A nanobody against an archaeal peptidase A2 domain

The surface covered by the nanobody was a largely hydrophobic patch of loops and a short helix, bordered by charged side chains and an exposed strand edge. It belonged to a peptidase A2 domain-containing protein from unclassified Candidatus Altiarchaeales. All structures and binding outcomes here were computed, and none was measured.

Target sequence: MYSECTMKIKIKGNIPIITPIMIKGSREKIVRMLWDTGARVTMLSWKTLEFCGYEPYLIQKTASVTTANGVVECPIIKVREISLGKFKAKNIDVISHDIPELIRIEGLIGLNFIENFRVCIDYKKGCMEIE

Starting nanobody: QVQLVESGGGVVQPGRSLRLSCAASGSTDPVFRVGWYRQAPGKQRELVASIKVFFGLVNYADSVKGRFTISRDNSKNTMYLQMNSLKPEDTAVYYCYALYVRIDDDDDYDFNDYWGQGTQVTVSS

In silico complex, binder last:
């Protein structure tokens, strides 16, 4: 079995916080995100999207998000590229959400990014492999 | 030391409602995720509902969507599960779960999880 172009990422416990993830627009930002196979669509903070040159406040297209305070409508925009090393997704849908900065996680990586790659998580070894 | 204490379980008829509570104490670390799990006899423990606290996002098991509502009162450090339209299939021990996070000096995340002792919910005629 060949492990060509495999990226291995150390994870702590069962909580895959992944960095460095590059968000690209007119400006680029490296962010830390929760890897979340339970999320269909990737999500980023308003602040991160605005830094990268996106204008979520102008977007009329929305996605429904179930929150602790009920269902809210959040802008959904096309981000030019999200990458983790050589693993890239272009023109990817991203939900804009208000995410507090307390724990320095700027968003959730969802299935619309993850499904583009072969991904294995070994919780006993504490690693994630991407091919 | 973290303690999670469930209350509100009991025996009810199908179609009735119960509200479970989980009071948390013993930590000043931020809460990353909270949730309710349940375990029926002979079955594995399953997620019922959870809140990703910093994202405000909620997940429900398909079997409880539209019937159960998870909520949290930050001022009381207490989480709730409102269970409406209860069915015999909801019979289980319900456990509350909390995951705490601390960020160390090197931006490493230290996660610690805790479970309550469980409260029995029985739905039968």
């Amino acid at each position: 079995m060949y492990s060509e172009c495999t990226m291995k990422i150390k994870i702590k416990g069962n909580i895959p916080i992944i960095t460095p993830i590059m968000i690209k627009g007119s400006r680029e930002k490296i962010v830390r995100m929760l890897w979340d196979t339970g999320a269909r669509v990737t999500m980023l903070s308003w602040k991160t999207l605005e830094f990268c040159g996106y204008e979520p406040y102008l977007i009329q297209k929305t996605a429904s998000v179930t929150t602790a305070n009920g269902v809210v409508e959040c802008p959904i925009i096309k981000v030019r590229e999200i990458s983790l090393g050589k693993f890239k997704a272009k023109n990817i849908d991203v939900i804009s959400h208000d995410i507090p900065e307390l724990i320095r996680i700027e968003g959730l990586i969802g299935l619309n990014f993850i499904e583009n790659f072969r991904v294995c998580i070994d919780y006993k070894k504490g690693c994630m492999e991407i091919e | 030391q973290v303690q999670l204490v469930e209350s509100g379980g009991g025996v009810v008829q199908p179609g009735r409602s119960l509200r479970l509570s989980c009071a948390a104490s013993g930590s000043t670390d931020p809460v990353f995720r909270v949730g309710w799990y349940r375990q029926a006899p002979g079955k594995q423990r399953e997620l019922v509902a959870s809140i990703k606290v910093f994202f405000g996002l909620v997940n429900y098991a398909d079997s409880v969507k539209g019937r159960f509502t998870i909520s949290r009162d930050n001022s009381k450090n207490t989480m709730y599960l409102q269970m409406n339209s209860l069915k015999p299939e909801d019979t289980a021990v319900y456990y509350c779960y909390a995951l705490y996070v601390r960020i160390d000096d090197d931006d490493d995340y230290d996660f610690n999880d805790y479970w309550g002792q469980g409260t029995q919910v029985t739905v039968s005629s």

Numbering ran sequentially along each chain, without an antibody scheme. The binder's CDR2 paired with the target backbone at T66 and A68, while CDR1 and CDR3 covered the region around target I15, I103 and I105. Each step made replacements in the current lead, the best binder so far.

1. I would call L57W + D107W + F111Q a heavy loser for predicted binding. Binder L57 had rested on target M43, D107 had paired with target R104, and F111 had covered target I15 and I17. The variant could not be placed reliably, so no single cause emerged.

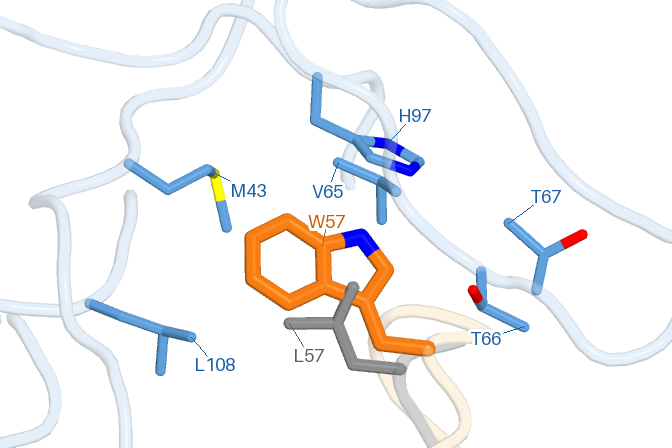
L57W near target M43, V65 and H97, with the old side chain gray, the new one orange and target residues blue. Only one of the repeated predictions is pictured each time, with dashes for its possible hydrogen bonds; only those that persist from model to model count as bonds in the text.

2. P30F + R33V + G56N, placed in the current lead, shifted predicted binding favorably. Binder N56 still hydrogen-bonded to the target A68 backbone and added a bond to target N69. F30 lay on target L102 as proline had, and V33 gave up a marginal contact with target I15. The added hydrogen bond may have helped, but was not tested alone. All three replacements were carried forward.

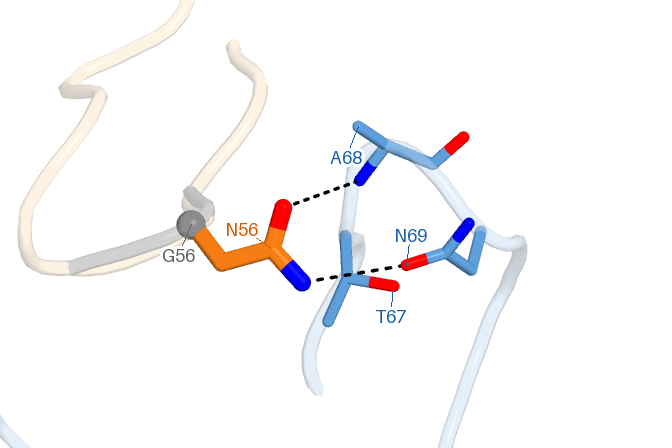
G56N beside target T67, A68 and N69.

3. For F54Y + F55D + D107F, predicted binding deteriorated sharply relative to the current lead, and no dependable pose emerged. Binder F55 had nestled among target L34, I99, I105 and L108, where a carboxylate would probably be costly to bury. F107 also could not form the former salt bridges to target R32 and R104.

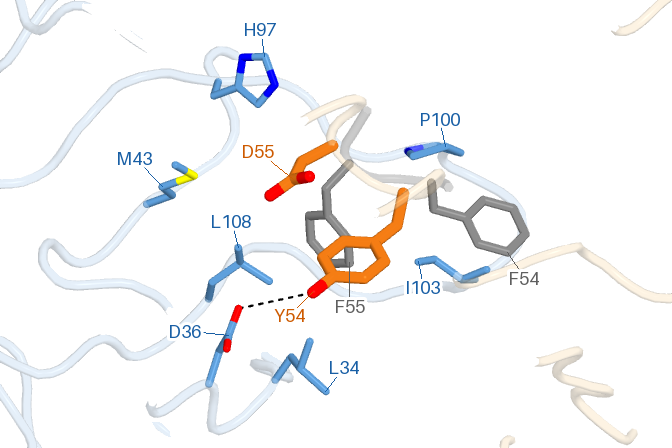
F55D and F54Y near target L34, P100, I103 and L108.

4. The binder with F55G + D107E + D108F was expected to bind less avidly than the current lead. G55 kept the backbone hydrogen bond to target H97 but lost all the ring's hydrophobic contacts, a plausible cause. E107 preserved both salt bridges, whereas F108 touched target K12 without pairing with its charge.

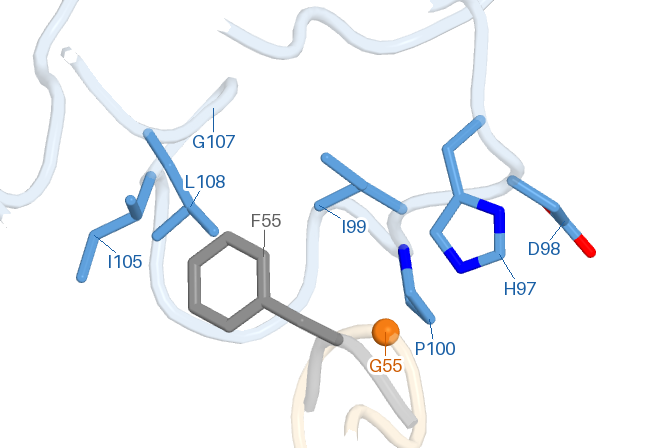
F55G among target H97, I99, I105 and L108.

5. Benchmarked against the current lead, F30R + V101T + F111W ranked far lower for predicted binding. Binder R30 only grazed target L102, and T101 lost a faint contact with target I103. W111 shifted from target I15 toward I105, while binder D108 lost its salt bridge to target K12. The larger ring may have displaced CDR3.

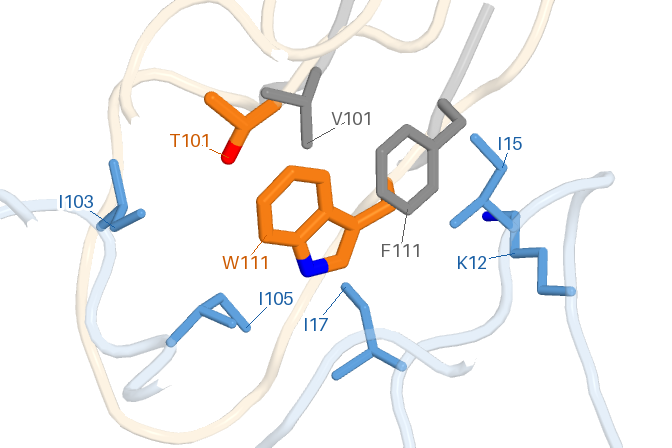
F111W and V101T near target K12, I15, I17 and I103.

6. For the F54L + V58L + D108T variant, modelled binding was weaker than that of the current lead. Binder L54 touched more of the hydrophobic patch, and L58 preserved the strand contacts. T108 forfeited the salt bridge to target K12, the most visible loss, though not a proven cause.

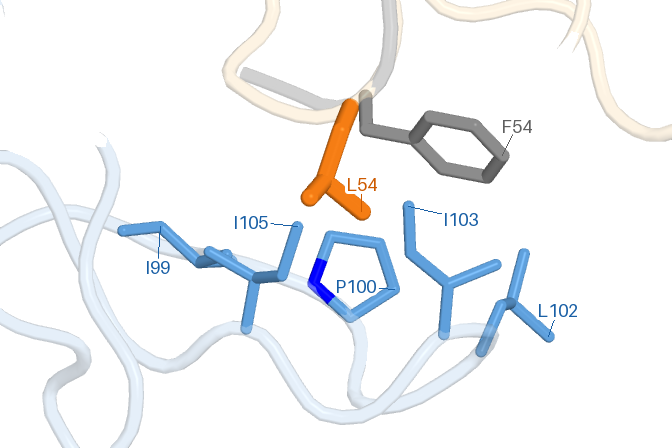
F54L beside target I99, P100, I103 and I105.

7. I would rate F30P + N56G + Y109Q a loser by a wide margin in predicted binding. The two reversions removed contacts with target L102 and N69. Binder Q109 still hydrogen-bonded to the target backbone but abandoned target I17, R32 and I105, suggesting that polar contacts could not substitute for tyrosine's ring.

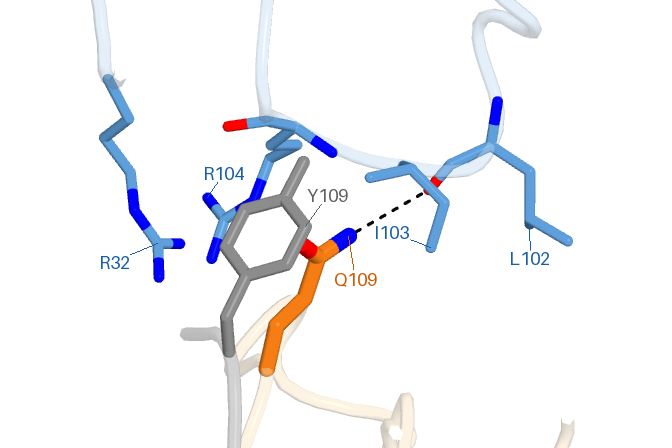
Y109Q near target R32, L102, I103 and R104, with the old binder laid onto the new pose.

8. L99F + D107H + F111Q, introduced into the current lead, shifted computed binding unfavorably. Binder F99 still met target I15, but Q111 withdrew from it, retaining only target I17. H107 lost the salt bridges to target R32 and R104. Either loss could have contributed.

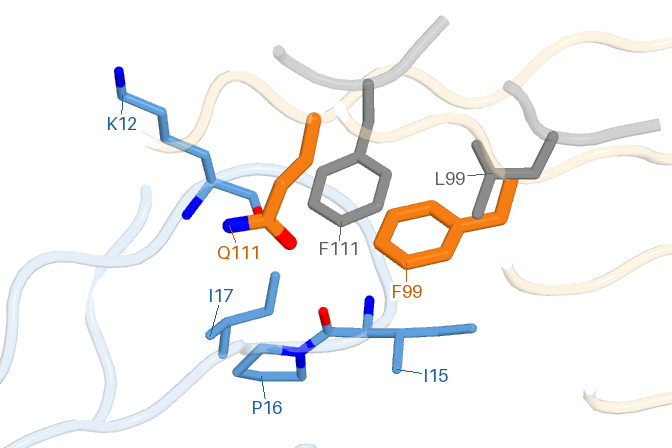
F111Q and L99F near target I15, P16 and I17.

9. With V58P + Y109F + F111W, predicted binding deteriorated relative to the current lead. Binder P58, lacking an amide hydrogen, lost the backbone bond to target T66. F109, lacking a hydroxyl, lost the bonds to the backbone of target I103 and R104. W111 kept its predecessor's contacts, so the missing hydrogen bonds seemed the likelier explanation.

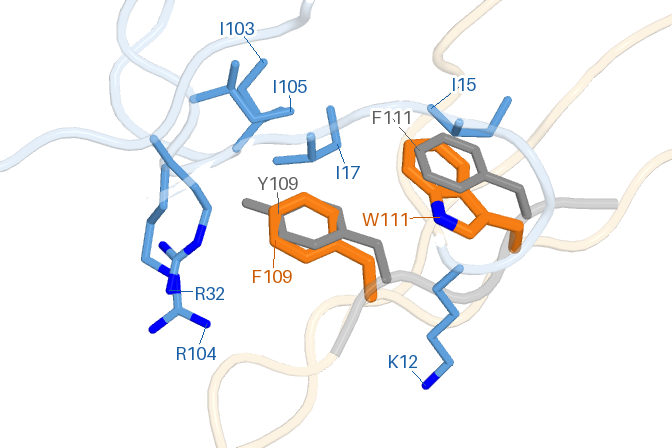
Y109F and F111W near target I15, I17, R32 and R104.

10. The binder with K52R + F54Y + I103M was predicted to bind about as avidly as the current lead. R52 preserved the salt bridge to target D36, Y54 added a hydrogen bond to the target I105 backbone, and binder M103 reached target R104. The extra contacts brought no evident advantage, and the replacements were not kept.

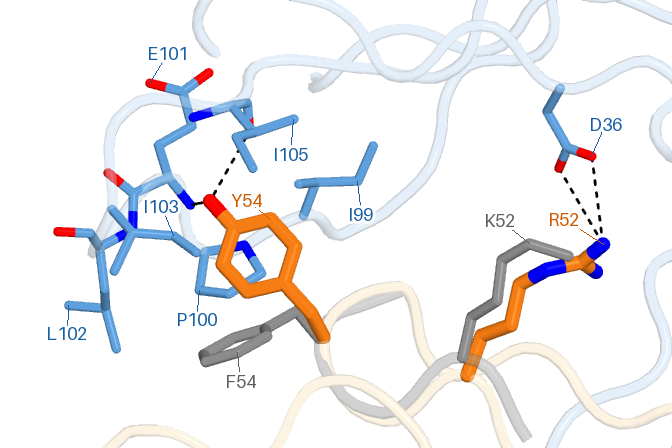
F54Y and K52R near target D36, P100, I103 and I105.

11. Compared with the current lead, K52L + N56G + Y109Q ranked lower for modelled binding. Binder L52 traded the salt bridge with target D36 for contact with target L108, G56 lost target N69, and Q109 again covered less surface than tyrosine. The contacts did not explain why the decline was milder than in step 7.

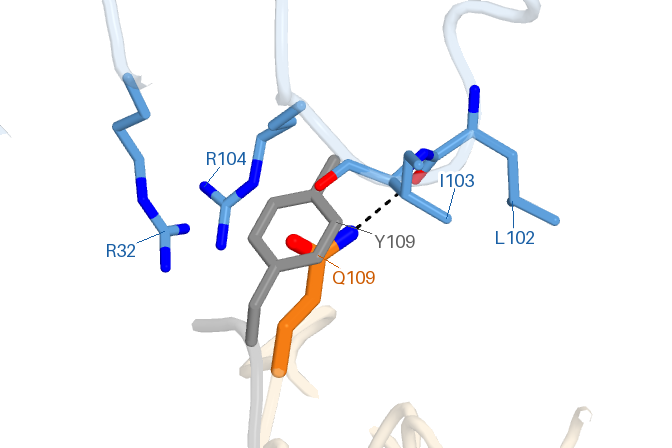
Y109Q beside target R32, L102, I103 and R104, with the old binder superposed on the new pose.

12. In the V58A + D105T + D107S variant, predicted binding was stronger than that of the current lead. Binder A58 kept the backbone bond to target T66 but released target A68, which binder I51 now contacted. S107 exchanged the salt bridges for a hydrogen bond to target R104, and T105 made no lasting contact. A better strand fit or less crowded negative charge in CDR3 might have been responsible. This variant became the current lead.

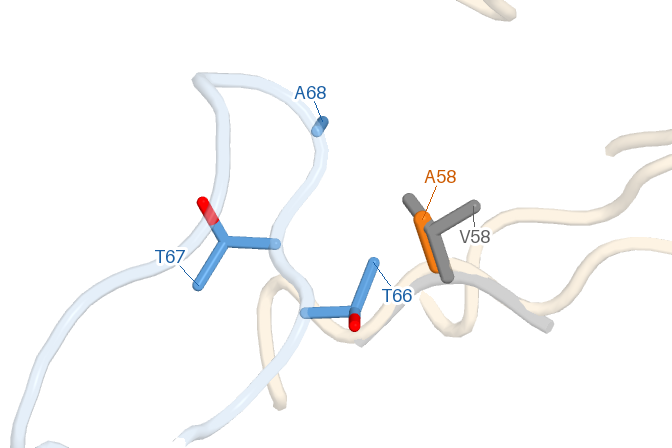
V58A alongside target T66, T67 and A68.

13. I would call F54L + F55S + A58R a severe loser for computed binding. No trustworthy pose was found. Serine could hardly fill the hydrophobic space left by binder F55, and R58 may have crowded the target strand. L54 had been compatible with a pose in step 6.

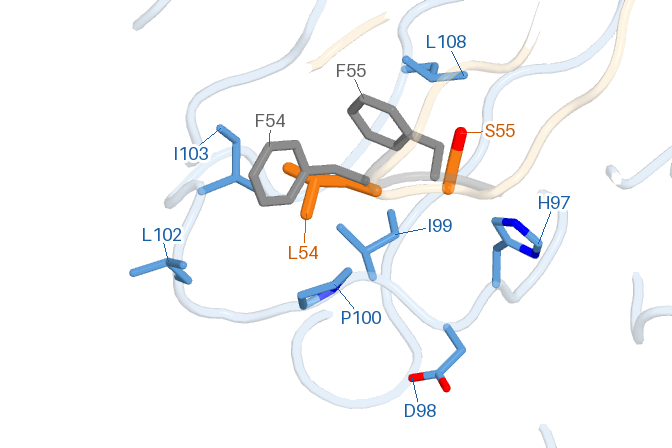
F55S and F54L near target I99, P100, I103 and L108, with the variant laid onto the earlier design's pose.

14. F32W + K52S + Y109L, placed in the current lead, shifted predicted binding very unfavorably. Binder S52 lost target D36 and L34. L109 kept target I17 but lost target R32, I105 and tyrosine's hydrogen bonds. W32 gained target I17 and L34, apparently too little to compensate.

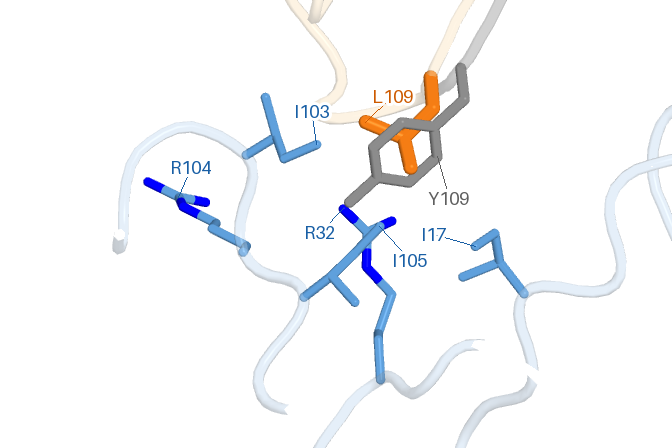
Y109L near target I17, R32, I103, R104 and I105.

15. For L57A + L99F + Y109L, expected binding deteriorated steeply relative to the current lead, and the binder's placement was uncertain. Binder L57 had covered target M43 and H97, whereas L99 had only brushed target I15. Shrinking both L57 and Y109 plausibly weakened two separate parts of the interface.

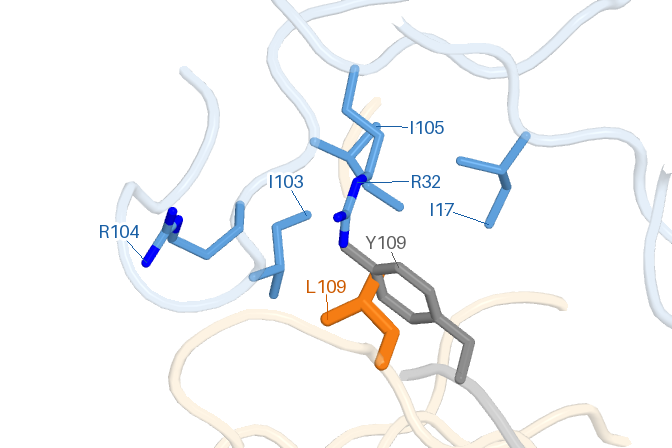
Y109L with target I17, R32, I103, R104 and I105.

The best design came from step 12 and carried P30F + R33V + G56N + V58A + D105T + D107S. It was predicted to bind better than the start, with moderate confidence in its interface.

Final nanobody: QVQLVESGGGVVQPGRSLRLSCAASGSTDFVFVVGWYRQAPGKQRELVASIKVFFNLANYADSVKGRFTISRDNSKNTMYLQMNSLKPEDTAVYYCYALYVRIDTDSDYDFNDYWGQGTQVTVSS

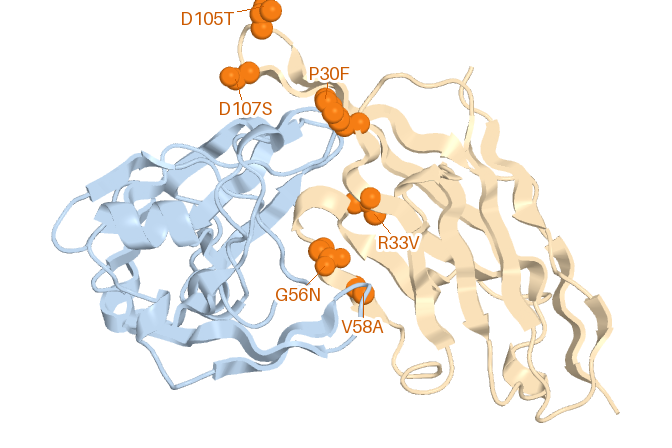
The final complex, with the target pale blue, the binder pale orange and side chains differing from the start as orange spheres.

The predictions favored aromatic side chains on this target's hydrophobic patch, although no replacement was tested alone. Binder F55 and Y109 appeared central, the first among aliphatic residues and the second combining ring contacts with hydrogen bonds to the target backbone. Binder F30, F32, F54, L57 and F111 completed the nonpolar cover. Around them, the favored binders had a positive residue at 52 for target D36, asparagine at 56 for target N69, aspartate at 108 for target K12, and a small residue at 58 able to pair with the target T66 backbone. Positions 105 and 107 did not need a charge. Combinations to avoid included those with a small or charged residue at 55, proline at 58, or a replacement of L57, Y109 or F111.